User: The target is the Co-chaperone DjlA N-terminal domain-containing protein from bacteria.

Target sequence: MIKNLFKKQKKESQNNKNILIIALLVHAAKIDENYTEIEKDIIKKVIMQLNQINLDESEKLLKLAEKKEEESNQIVEFTREIKKYSMEFRLKIIEIIWKIVYSDDTSDIYESNLIRRICGLLYIPDKYNGIIRTKVKNIEKKI

Starting nanobody binder, numbered sequentially: DVQLVESGGGLVQPGGSLRLSCAASESLGFLDVMAWYRQGPGEQRELVAVIFGSGSTKYADSVKGRFTISRDNAKNMVYLLMSNLRPEDTAVYYCNRFEGGPWGQGTQVTVSS

Computed backbone of the complex, before any changes:
């Protein structure tokens, strides 16, 4: 009984952090008001890989994150906890966001401005954002 | 300039497996996107697999489900595990940074019945 209580507390704390990360990805996918099944599939794969969970659980977390994103007025609500993570993890988040943006083979000024703002809130230098963007874009074209 | 040395190629029967290795002369960082390419007889070099610093991967359709790219940044190594090999996988395989500098000698993979 005590072990189950500790496990439940850890799971709830991890789920709260996961929900904020996933809500940021959902927000990036929605910026052009074209939230597609392709983008949802990318986000679900990320959820599964980051948390080592199955598809059914990833769908539940995605639904919670979609609700959290819909309820929120400001991107800072999502980035406040994420900026405390390692530089490597924060760079991984930016890479995932660019993969979502380029999943439909387009990028526009709204998406670029959003990602630059996210980088600022996560303390990621513009040069790293530029390198990641270019590599994701070019790989999507070639493979 | 990072030097990249490929190894692990050889002659293998169809359906067989090989593991290619790529040793980098310098540290591989998060921003280094690494790739395996191949060049078959009379063909242009083609991108086969990519691995980002994050560990995220992408594969050409012709090898998806059969090949696995991986990296070990602590050892400055990139790997390509090839399974269920086919004669059309016969090529010289090269490791490089994605859209990177000079090519190494590569490692020959020959799949013959």
């Amino acid at each position: 009984m005590i072990k189950n209580l500790f496990k439940k507390q850890k799971k709830e704390s991890q789920n709260n952090k996961n929900i904020l990360i996933i809500a940021l990805l959902v927000h990036a996918a929605k910026i052009d008001e074209n939230y597609t099944e392709i983008e949802k599939d990318i986000i679900k794969k990320v959820i599964m890989q980051l948390n080592q969970i199955n598809l059914d659980e990833s769908e539940k977390l995605l639904k919670l994150a979609e609700k959290k994103e819909e309820e929120s007025n400001q991107i800072v609500e999502f980035t406040r906890e994420i900026k405390k993570y390692s530089m490597e993890f924060r760079l991984k988040i930016i890479e995932i966001i660019w993969k979502i943006v380029y999943s439909d083979d387009t990028s526009d000024i709204y998406e670029s401005n959003l990602i630059r703002r996210i980088c600022g809130l996560l303390y990621i230098p513009d040069k790293y954002n530029g390198i990641i963007r270019t590599k994701v874009k070019n790989i999507e074209k070639k493979i | 300039d990072v030097q990249l040395v490929e190894s692990g190629g050889g002659l293998v029967q169809p359906g067989g497996s090989l593991r290619l290795s790529c040793a980098a002369s310098e540290s591989l960082g998060f921003l280094d996107v690494m790739a395996w390419y191949r060049q078959g007889p009379g063909e242009q070099r083609e991108l086969v697999a990519v691995i980002f610093g994050s560990g995220s991967t992408k594969y050409a359709d012709s090898v998806k489900g059969r090949f696995t790219i991986s990296r070990d940044n602590a050892k400055n190594m990139v790997y390509l595990l090839m399974s269920n090999l086919r004669p059309e996988d016969t090529a010289v395989y090269y490791c490089n940074r994605f859209e990177g500098g000079p090519w190494g000698q590569g490692t020959q993979v020959t799949v013959s019945s």

Reply: Every structure and change in binding described here is a prediction, not a measurement.

User: What does D to E at position 32, in the binder's CDR1, do?

Reply: It comes out behind in the prediction. D32 only grazes the target's K135, and the longer E32 keeps the same charge, yet the variant has no reliable pose. The contacts leave this unexplained, and D32 stays.

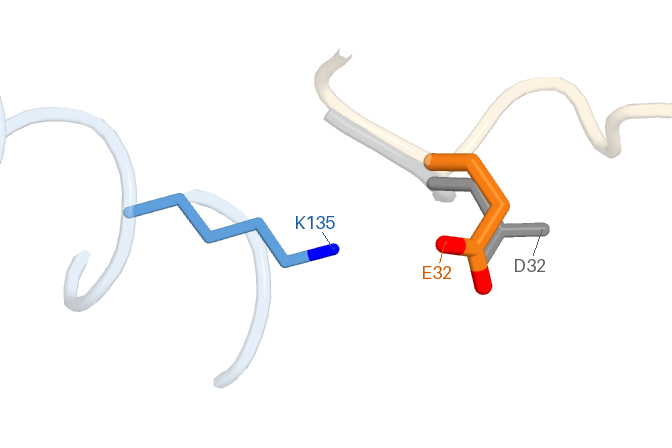
D to E at position 32 beside target K135, with the old side chain gray, the new one orange and target residues blue. Each close-up shows one of several predicted models, with close polar atoms joined by dashes; some don't hold up in repeat predictions, and the text doesn't count them.

User: And V to Y at position 33, next door?

Reply: This variant comes out far ahead and becomes the parent. V33 rests against the target's K135 alone. Y33 keeps that contact, reaches target I139 and E95, and hydrogen bonds to E95. Binder F30 also gains contact with E95, while L31 loses its backbone hydrogen bond to K135. A ring with a polar tip seems to suit this mix of greasy and charged surface.

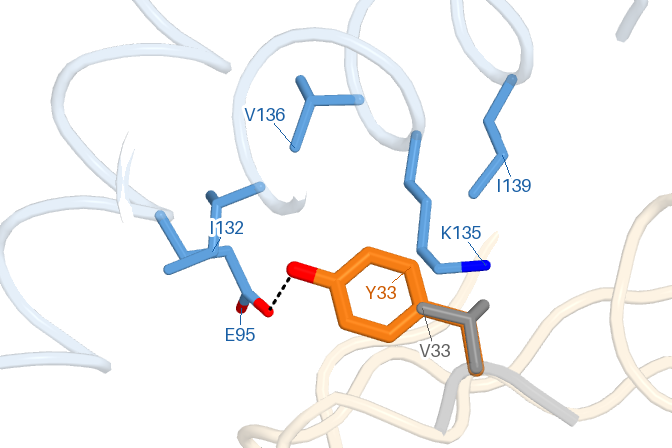
V to Y at position 33, with target E95, I132, K135, V136 and I139.

User: What about K to F at position 58, in CDR2?

Reply: The edit is predicted to be very damaging. K58 forms a salt bridge with the target's E140 and lies against I143. With phenylalanine, no convincing pose emerges, plausibly because the ring cannot replace the charge pairing. K58 stays.

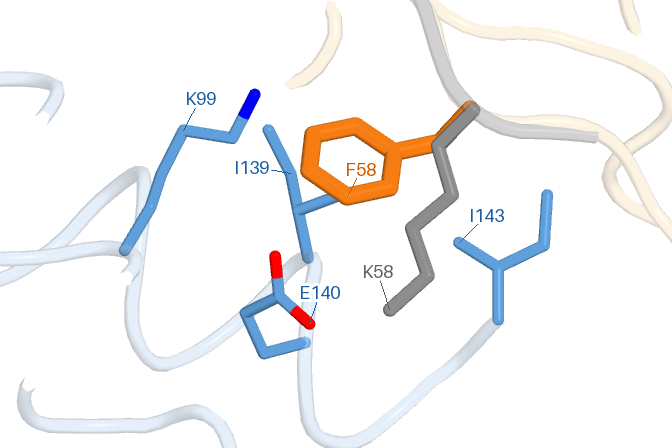
K to F at position 58, overlaid on the parent's pose, with target K99, I139, E140 and I143.

User: How does G to A at position 53, also in CDR2, fare?

Reply: It falls far behind in the prediction and is dropped. G53 just brushes the target's E95, and the alanine variant lacks a dependable pose. So faint a contact does not account for so large a loss.

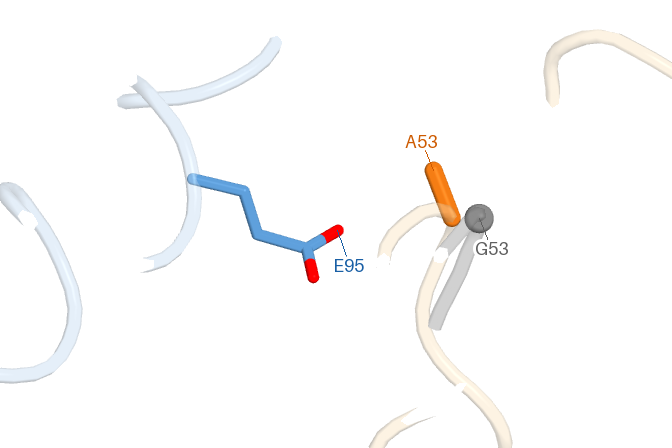
G to A at position 53, overlaid on the parent's pose, with target E95.

User: Back in CDR1, what about L to A at position 31?

Reply: The prediction is heavy damage, so L31 stays. It nestles against the target's Y128, I131 and I132, a hydrophobic patch. The variant finds no trustworthy pose, probably because a methyl group is too small to cover that patch.

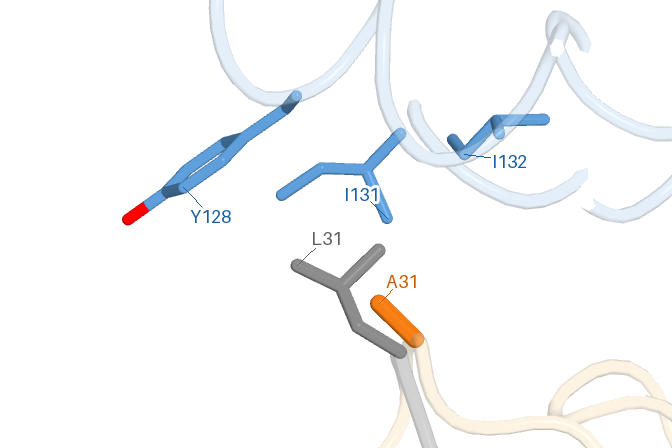
L to A at position 31, overlaid on the parent's pose, with target Y128, I131 and I132.

User: What happens with S to D at position 56, in CDR2?

Reply: It is predicted to be advantageous and gives the new parent. The serine's hydrogen bond to the target's K99 becomes a salt bridge, and binder S54 gains a backbone hydrogen bond to target E95. Meeting the lysine with an opposite charge is the likely benefit.

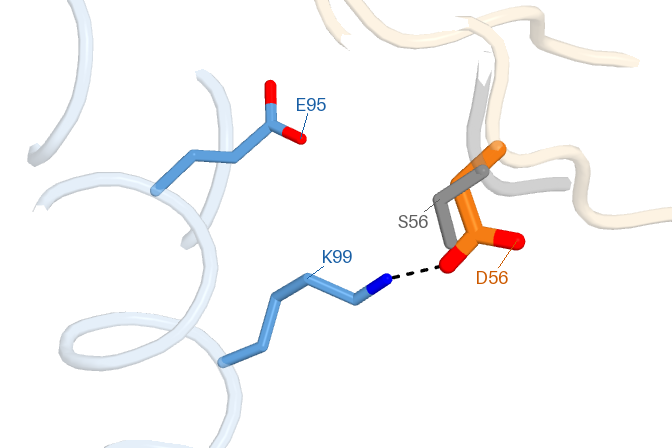
S to D at position 56, with target E95 and K99.

User: And E to D at position 99, in the binder's CDR3?

Reply: This is predicted to be tolerated, with no real change. Both acids hydrogen bond to the target's N138 and form a salt bridge with K142. The shorter D99 loses some packing against N138, apparently at little cost. The parent keeps E99.

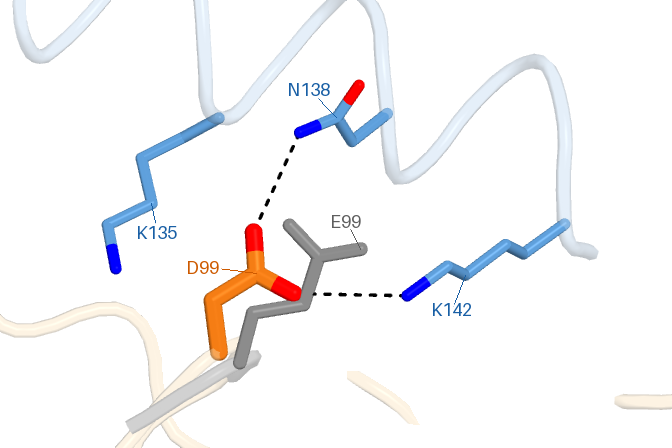
E to D at position 99, with target K135, N138 and K142.

User: What about G to L at position 53?

Reply: Leucine comes out ahead in the prediction and joins the parent. It keeps the backbone hydrogen bond that G53 now makes to the target's E95, and adds side-chain contact with E95 and I132. Three contacts lapse elsewhere: binder F30 with target E95, F52 with V136, and S54 with K92. Leucine may gain by reaching farther than alanine can, though alanine's setback, in a parent without D56, remains unexplained.

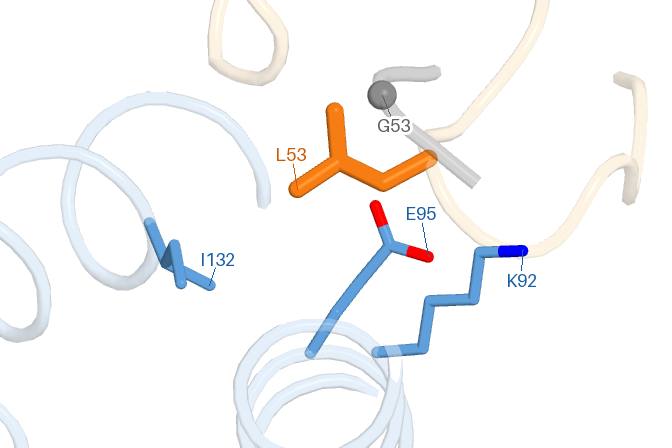
G to L at position 53, with target K92, E95 and I132.

User: How about F to S at position 30, in CDR1?

Reply: The prediction is about level, so F30 stays. Its ring lies across the target's E88, L91 and K92, whereas serine only skims L91. Binder L31 picks up contact with L91, which may compensate, and L53 loses contact with I132.

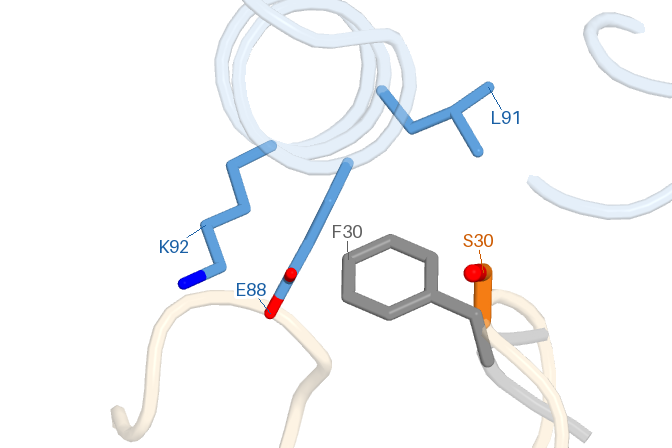
F to S at position 30, with target E88, L91 and K92.

User: And S to G at position 54, in CDR2?

Reply: That variant comes out far behind and is set aside. S54 hydrogen bonds to the target's E95 through both side chain and backbone. Glycine makes neither bond and merely brushes K92. Losing the hydroxyl and loosening the loop could both contribute.

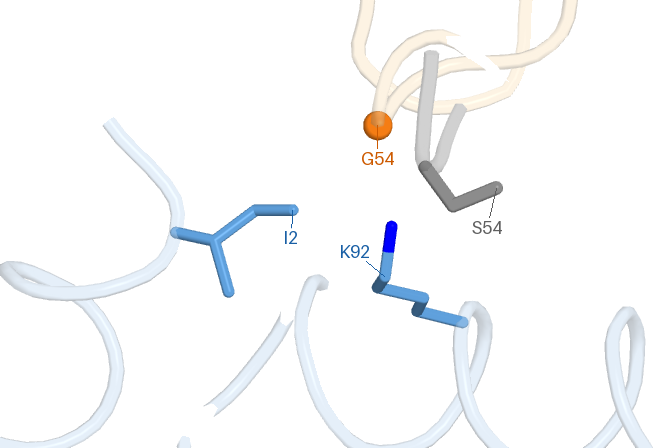
S to G at position 54, with the parent overlaid on the variant's pose and target I2 and K92 drawn.

User: What does F to D at position 30 do?

Reply: It is predicted to be tolerated, without a gain, and the parent is unchanged. Aspartate trades the ring's packing for glancing contact with the target's M87, E88 and L91. As with serine, binder L31 gains L91 and L53 loses I132. The ring appears dispensable despite its contacts.

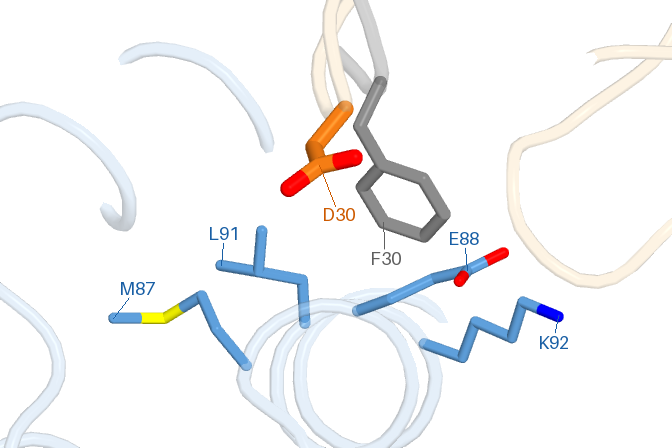
F to D at position 30, with target M87, E88, L91 and K92.

User: What about Y to N at position 33?

Reply: Severe damage is predicted, and Y33 stays. Tyrosine spans the target's E95, K135 and I139, while the asparagine variant has no reliable pose. Asparagine can hydrogen bond, but probably lacks the reach and nonpolar surface needed here.

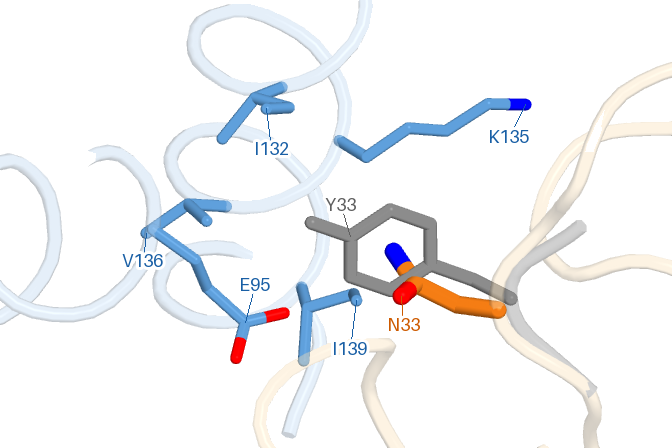
Y to N at position 33, overlaid on the parent's pose, with target E95, I132, K135, V136 and I139.

User: And F to N at position 52, in CDR2?

Reply: It lands far behind in the prediction, so F52 is kept. The ring sits against the target's E95, K99 and I139. Asparagine retains only E95, adding a hydrogen bond to it. Binder K58 gains contact with I139, while Y33 loses its packing on E95. The new bond seems a poor exchange for the ring's broad coverage.

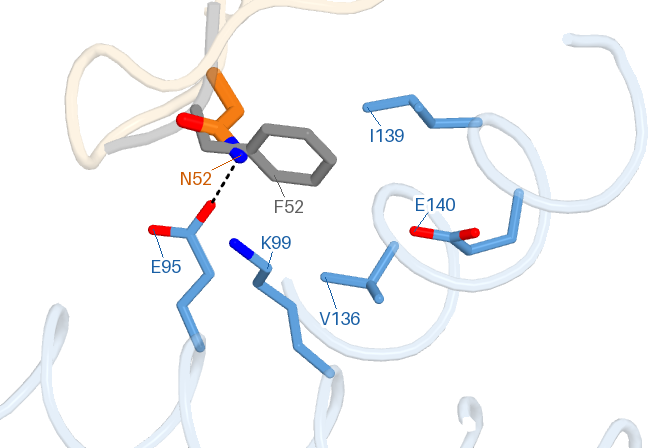
F to N at position 52, with target E95, K99, V136, I139 and E140.

User: How does Y to Q at position 33 compare with the parent?

Reply: It is predicted to be highly damaging and is discarded. No credible pose replaces tyrosine's contacts with the target's E95, K135 and I139. Glutamine is longer than asparagine, so the results with both amides and valine suggest that the large ring matters, beyond polarity alone.

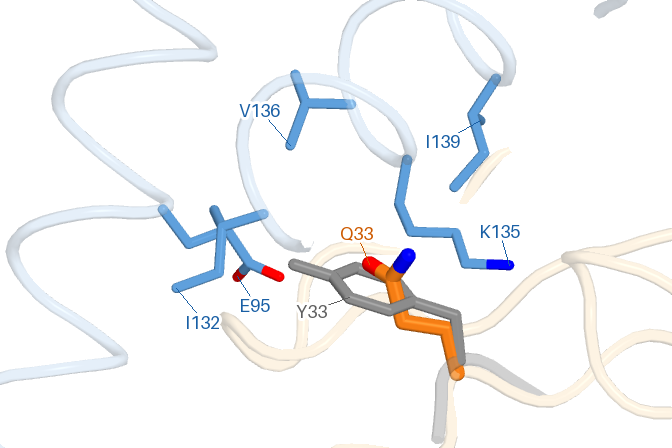
Y to Q at position 33, overlaid on the parent's pose, with target E95, I132, K135, V136 and I139.

User: What about K to N at position 58?

Reply: The variant comes out far behind, and K58 remains. Lysine pairs with the target's E140 and leans on I143, while asparagine yields no dependable pose. Both an aromatic and a polar neutral replacement fare badly, pointing to a need for a long, positively charged side chain.

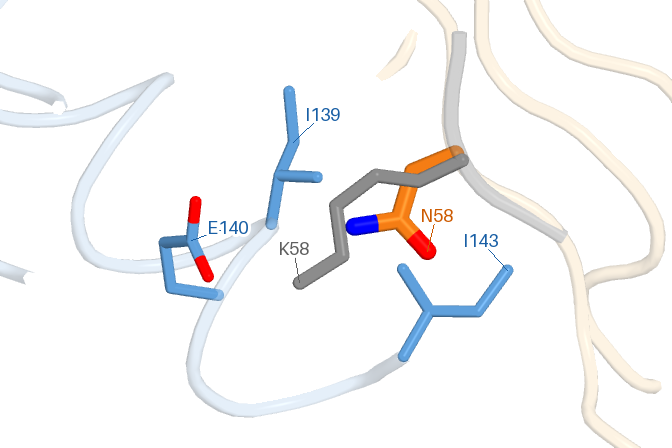
K to N at position 58, overlaid on the parent's pose, with target I139, E140 and I143.

User: Which design is best overall?

Reply: It combines V to Y at position 33, S to D at position 56 and G to L at position 53. It comes out far ahead of the start in the prediction, with a confidently modelled interface.

Its sequence is: DVQLVESGGGLVQPGGSLRLSCAASESLGFLDYMAWYRQGPGEQRELVAVIFLSGDTKYADSVKGRFTISRDNAKNMVYLLMSNLRPEDTAVYYCNRFEGGPWGQGTQVTVSS

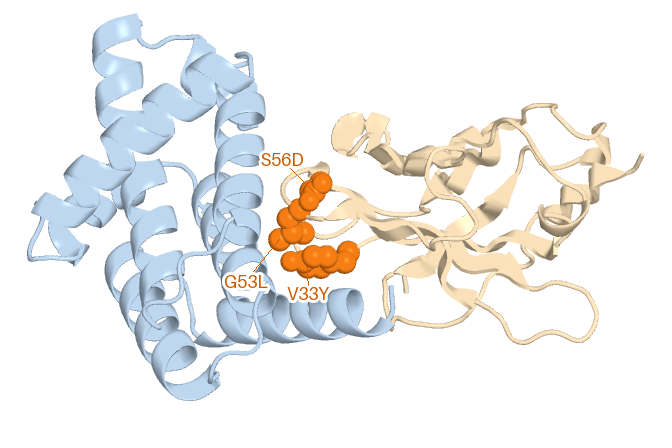
The final complex, with the target pale blue, the binder pale orange and the changed side chains as orange spheres.

User: What does this target want from a binder?

Reply: The predictions favor large nonpolar or aromatic side chains against its helices: binder L31 on target Y128, I131 and I132, Y33 across E95, K135 and I139, F52 across E95, K99 and I139, and L53 reaching I132. The target's E95 is a hub, hydrogen bonded by Y33, S54 and the L53 backbone.

They also favor matched charges: binder K58 with target E140, D56 with K99 and, in the final model, K45, and either acid at binder position 99 with K142. Binder L47, V50 and F98 add packing around target I139, K142 and I143, but are untested.

Binder position 30 tolerates serine or aspartate. The changes to avoid, by these predictions, are shrinking L31, swapping the rings at 33 or 52 for amides, removing the hydroxyl at 54 or the charge at 58, and placing alanine at 53 or, less severely, glutamate at 32.